The target is a DUF4258 domain-containing protein from the Patescibacteria group.

Target sequence: MTSPNIKTLPTPENTIWTQHSHFKLKQYQLSKSRVLRIIRHPERIESGIAPQTLAAMQRVGYKRPSEIWVMWQNIITNQSNRKIKIISTWRYPGISPINQPPPIPDDVLEIIREQI

Starting minibinder sequence: MTDDELQAEQMRLARKLAEAKRENDEEAIEAAKREIREFLDDLESSGLIEAAKRYPLIFLVELN

All structures and binding effects described here are computed predictions, not experimental measurements.

The first candidate carries A32S, at a position in binder helix 2 that makes no steady contact with the target. The A32S variant is predicted to bind less avidly than the starting design, which remains the current lead. No reliable pose emerges, and the contacts offer no explanation.

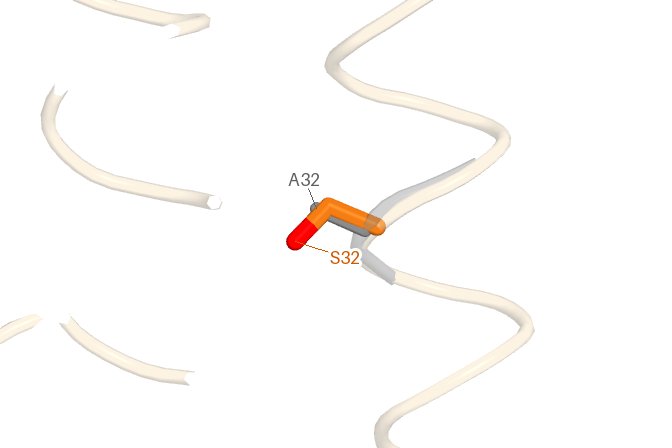
A32S overlaid on the starting pose, with the old side chain gray and the new one orange; target residues, blue in these close-ups, are too distant to appear. Throughout, dashed lines are the polar contacts of just the one model drawn; the description keeps to bonds found in a majority of the models.

The next candidate is R37F+L40D+I58L+L60Y. In binder helix 2, R37 packs against target I116 and hydrogen-bonds to its backbone, while L40 lies against target L109 and R113. In helix 3, I58 touches target I49, and L60 meets target H20, I87 and I112. With these substitutions in place, the binder is expected to bind worse, and they are dropped. Its placement becomes uncertain. Putting a carboxylate beside target L109 and removing the arginine's hydrogen bond are both plausible costs, but neither is tested alone.

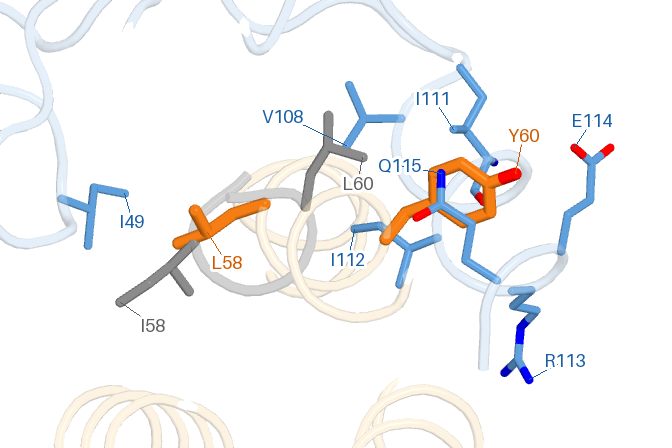
L60Y and I58L overlaid on the starting pose, with target I49, V108 and I111 through Q115.

In K33R+D41N+P56R+L60R, binder K33 originally rests on target I116, D41 forms a salt bridge with target R113, P56 grazes target I112, and L60 contacts target H20, I87 and I112. The computed outcome is a destabilized complex, so the lead stands. No dependable pose is found. The set removes a charge pair and brings arginines to a largely nonpolar surface, and either could contribute.

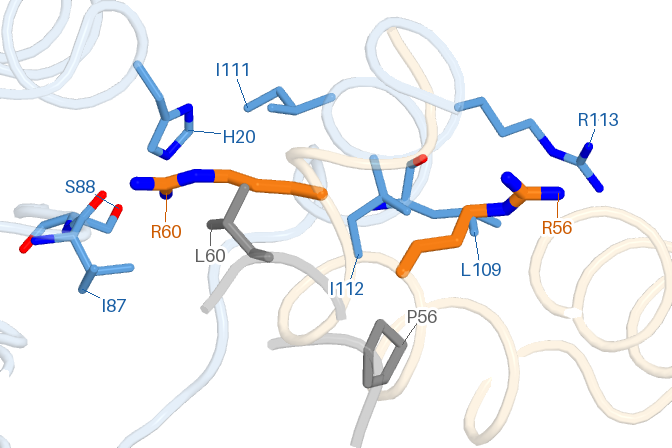
L60R and P56R overlaid on the starting pose, with target residues including H20, I87, L109 and I112.

L60R alone replaces the binder leucine that lies against target H20, I87 and I112. This variant is predicted to bind less avidly than the current lead and is set aside. It too lacks a trustworthy pose, so this substitution is enough by itself to unsettle the model. A charged guanidinium group is probably costly to bury between the target's isoleucines.

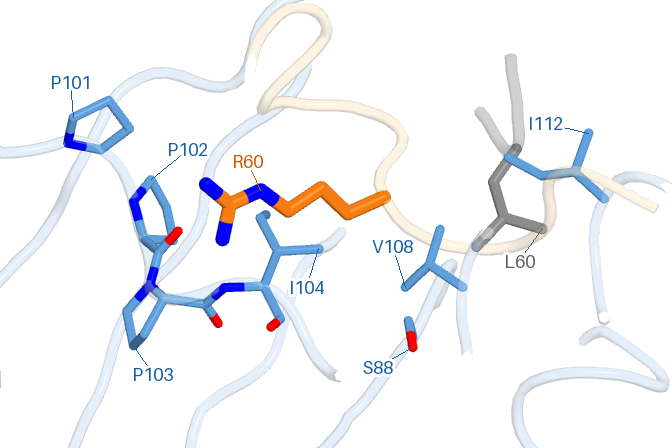
L60R overlaid on the starting pose, with target S88, P101 through I104, V108 and I112.

P56A changes the proline in binder helix 3 that only brushes target I112. With alanine in place, the binder is predicted to bind better, and this candidate becomes the current lead. A56 packs against target V108 and I112. Binder L40 gains target I112, and binder E44 and A52 gain target L109, although binder I49, F59 and L63 lose some packing. Alanine restores the backbone NH that proline lacks and favors helix formation, and its methyl group appears to fit closely against the target helix.

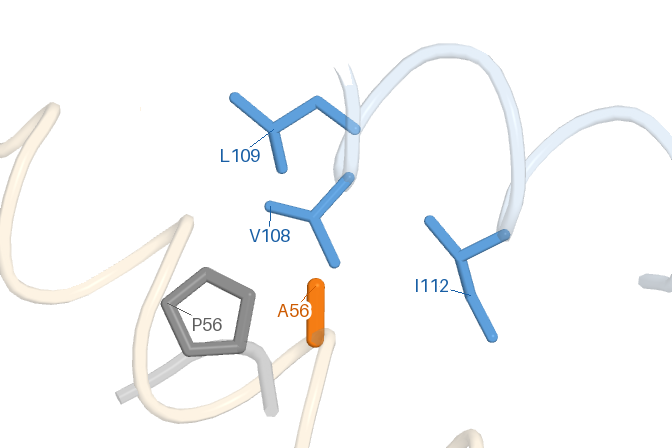
P56A with target V108, L109 and I112.

L60F enlarges a binder side chain that, in the current lead, touches target I111 and I112. Its computed effect is to destabilize the complex, and leucine is kept. F60 reaches target H20, I87, I112 and Q115, but binder K33 loses a hydrogen bond to the backbone of target Q115, and the packing of helix 2 is rearranged. The rigid ring may be shifting the binder, so that wider contact at this site brings no net benefit.

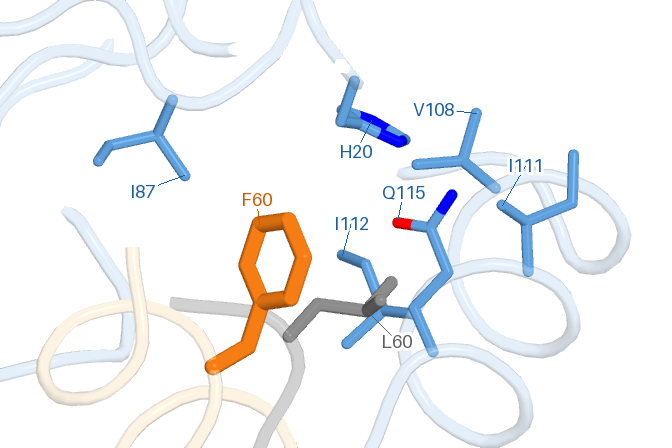
L60F with target H20, I87, V108, I111, I112 and Q115.

A56Q replaces the binder methyl group that sits against target V108 and I112. The variant is predicted to bind far less avidly than the current lead and is discarded. The model cannot place it with confidence. Glutamine is longer and polar, and this close, hydrophobic site probably offers little room and no partner for its amide.

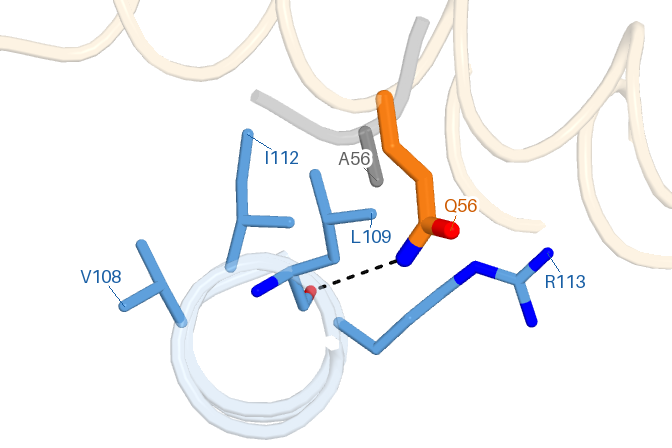
A56Q with target V108, L109, I112 and R113.

L13K falls in binder helix 1, at a position with no persistent target contact. With lysine there, predicted binding is about the same, and the lead is unchanged. K13 also stays clear of the target, which probably explains the tolerance. Binder N64 loses a hydrogen bond to the backbone of target H20, at no evident cost.

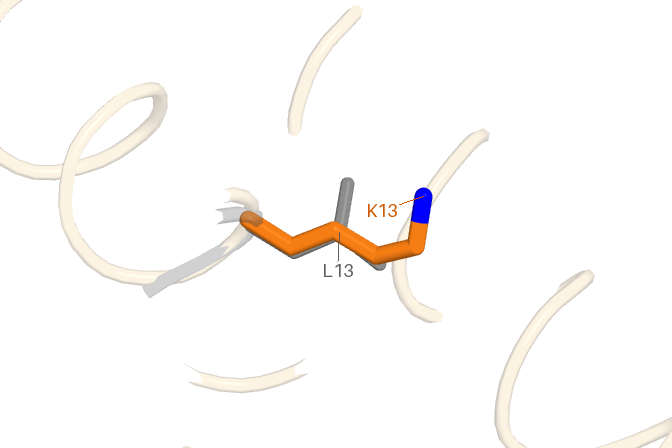
L13K, with no target residue near enough to be drawn.

A56M puts a long, nonpolar side chain in place of the binder alanine facing target V108 and I112. The modelled outcome is a less stable complex, so alanine stays. M56 touches the same target residues, but binder R37 loses its packing and backbone hydrogen bond with target I116, and the hydrogen bond from binder K33 moves from target Q115 to I116. Methionine suits the chemistry of the site, yet its bulk probably pushes the helices out of their preferred arrangement.

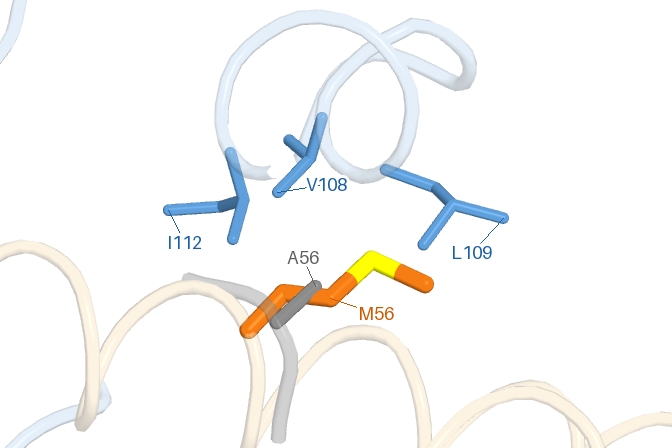
A56M with target V108, L109 and I112.

A56K introduces a positive charge at the same binder position, where alanine meets target V108 and I112. The variant is expected to bind much less avidly than the current lead and is not kept. No credible pose results. Together with glutamine and methionine, lysine suggests that length is penalized here, and that length combined with polarity is penalized more.

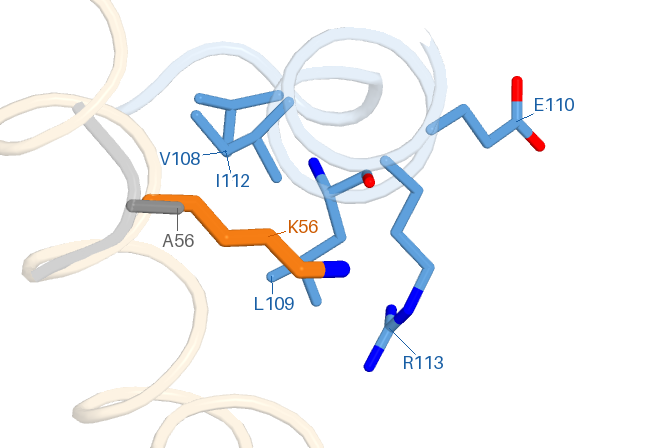
A56K overlaid on the lead's pose, with target V108, L109, E110, I112 and R113.

A52V+A56L+L57A+F59L alters binder helix 3. A52 touches target L109, A56 touches target V108 and I112, L57 reaches target I49, M71 and V108, and F59 skims target I112. With this set in place, predicted binding is far worse, and the lead is retained. The pose is unresolved. Crowding at positions 52 and 56 and an emptied pocket at 57 are reasonable suspects, though their effects cannot be separated.

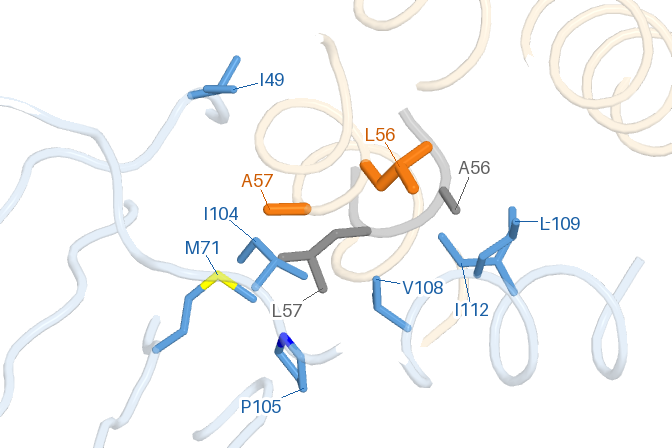
L57A and A56L with target I49, M71, I104, P105, V108, L109 and I112.

The next candidate is I36L+R54K+I58V+L60Y. Binder I36 lightly touches target I116, R54 rests on target I49, I58 on target A50, and L60 on target I111 and I112. The set is computed to destabilize the complex and is not carried forward. L36 makes no steady contact, K54 keeps target I49, and V58 touches target A50 and P51. Y60 packs against target T18, H20 and I112 and hydrogen-bonds to the backbone of target Q19 and H20. Meanwhile, binder E50 comes close to the like-charged target D106, and K33 loses its hydrogen bond to target Q115. The latter loss echoes L60F and may reflect displacement by the ring, although the other substitutions could share the blame.

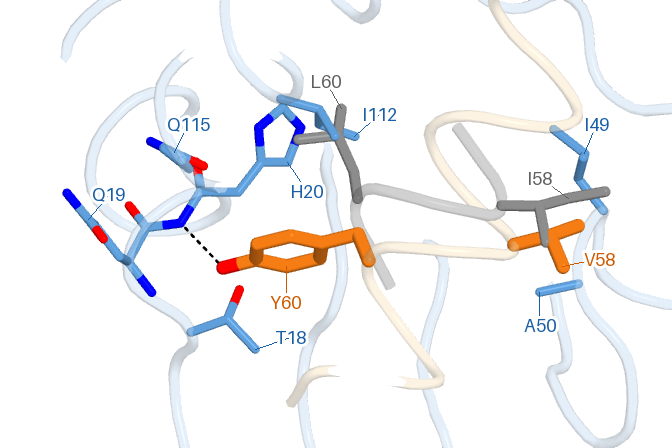
L60Y and I58V with target T18, Q19, H20, I49, A50, I112 and Q115.

E50N neutralizes a glutamate in binder helix 3 that has only glancing contact with target I104. The variant is predicted to bind about as well as the current lead and is not adopted. N50 has no steady target contact, and binder N64 again loses its hydrogen bond to target H20. Position 50 appears too peripheral for its charge to matter much.

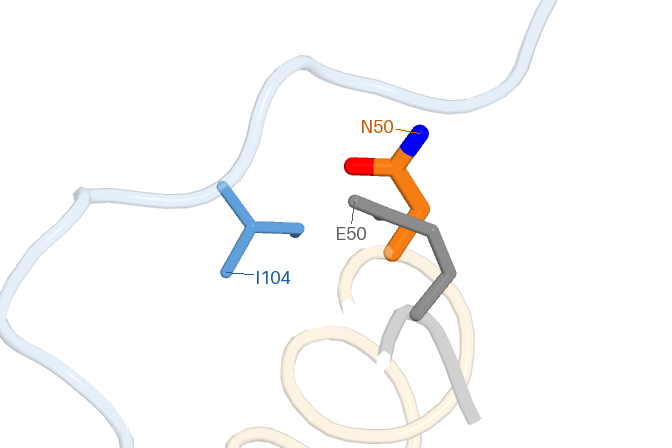
E50N with target I104.

K53I replaces a binder lysine that lies along target I104, V108 and L109 and forms a salt bridge with target D106. With isoleucine in place, the binder is predicted to bind far worse, and lysine is kept. No well-defined pose remains. Lysine probably does two jobs here, covering nonpolar residues with its methylene chain while its amine pairs with the aspartate. Isoleucine, shorter, branched and uncharged, cannot do both.

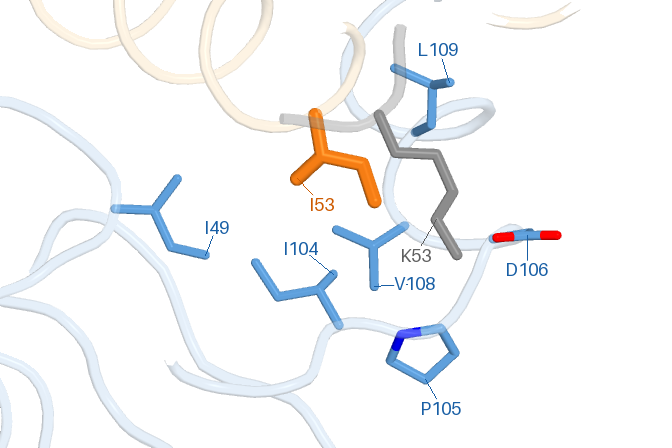
K53I with target I49, I104, P105, D106, V108 and L109.

L57M changes the binder leucine that sits among target I49, M71 and V108. The computed outcome is a large stabilization of the complex, and this candidate becomes the current lead. M57 retains those partners and also reaches target W90 and P105. Elsewhere, binder I36 gains target I116 and L60 loses target I111. The longer, unbranched side chain probably extends farther into the hydrophobic pocket, where its polarizable sulfur would suit the tryptophan.

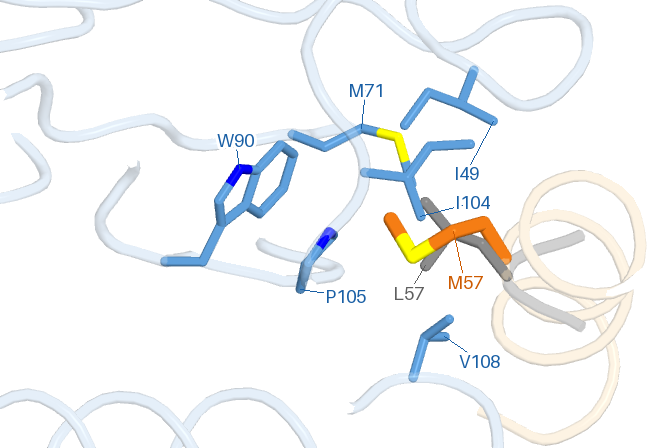
L57M with target I49, M71, W90, I104, P105 and V108.

In A32S+F39H+F59L+E62V, binder A32 and F39 in helix 2 and E62 in helix 3 have no steady target contact, and F59 only grazes target I112. The variant is predicted to bind more avidly than the current lead and replaces it. L59 now packs against target I112, while the other new residues stay off the target. Binder M11 gains target P51 and L40 gains target L109, while L40 and L63 lose target I112. A better fit of leucine is one possible reason, but no substitution is isolated. A32S, unfavorable alone in the starting design, is at least tolerated in this setting.

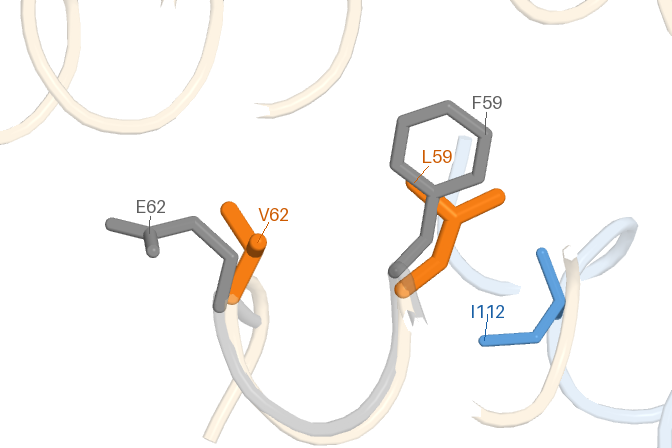
F59L and E62V with target I112.

L6I+Y55H changes positions in binder helices 1 and 3, neither in steady contact with the target. With both in place, the binder is expected to bind better, and this candidate becomes the current lead. Neither new residue engages the target. Binder K53 gains a hydrogen bond to the backbone of target I104, while R54 loses its packing there. The benefit may be indirect, and the contacts do not clearly account for it.

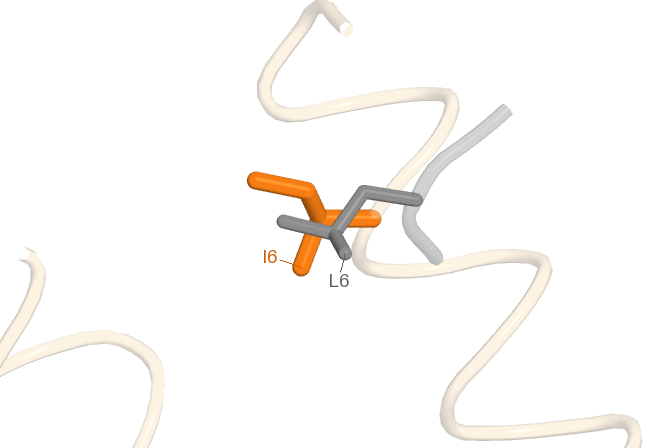
L6I, with no target residue near enough to be drawn.

The next candidate is E44L+R54H. Binder E44 packs against target L109 and forms a salt bridge with target R113, and R54 lies on target I49. The pair is predicted to destabilize the complex and is dropped. L44 keeps target L109 but cannot pair with R113, while H54 touches target I49 and I104. The lost salt bridge is a likely cost, though an effect of R54H cannot be excluded.

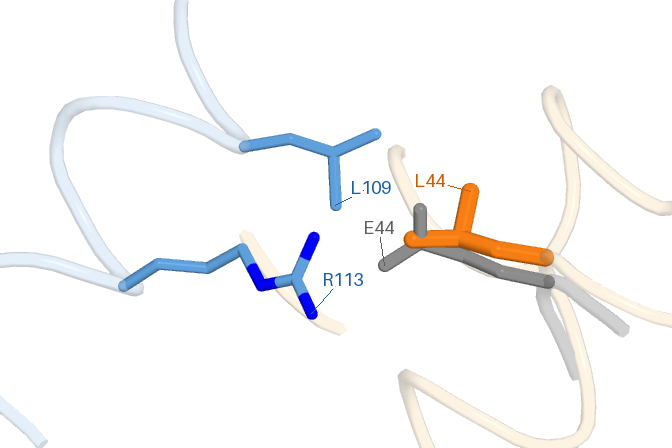
E44L with target L109 and R113.

The best design overall carries L6I+A32S+F39H+Y55H+P56A+L57M+F59L+E62V. It is predicted to bind far better than the starting design, and its interface is modelled with confidence.

Final sequence: MTDDEIQAEQMRLARKLAEAKRENDEEAIEASKREIREHLDDLESSGLIEAAKRHAMILLVVLN

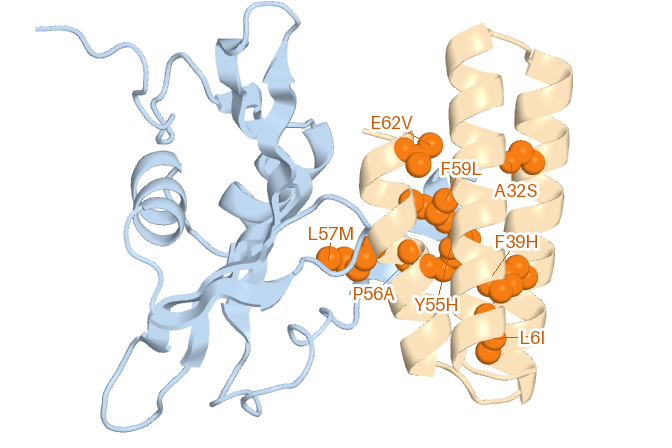
The final complex, with the target pale blue, the binder pale orange and the side chains that differ from the start shown as orange spheres.

The predictions favor a binder whose helix 3 fits closely against the nonpolar face formed by target V108, L109 and I112. Binder position 56 does best with alanine, ahead of proline and methionine, and long polar residues there are strongly disfavored. Position 57 benefits from extra reach, with methionine entering the pocket lined by target I49, M71, W90, I104, P105 and V108. Position 60 favors leucine against target H20, I87, V108 and I112, and no candidate with arginine or an aromatic ring there improves on it. Leucine at 59 adds packing on target I112, although its separate value is untested.

Around this core, the predictions favor keeping the charged partners. Binder K53 pairs with target D106 while covering I104 and V108, and binder D41 and E44 pair with target R113. Binder L40 lies against target L109 and R113, and K33 and R37 hydrogen-bond to the backbone of target Q115 and I116. Of these positions, only 53 is tested alone. The changes to avoid are added bulk at 56 or 60, charge buried in the hydrophobic core, and nonpolar replacements for residues that form salt bridges.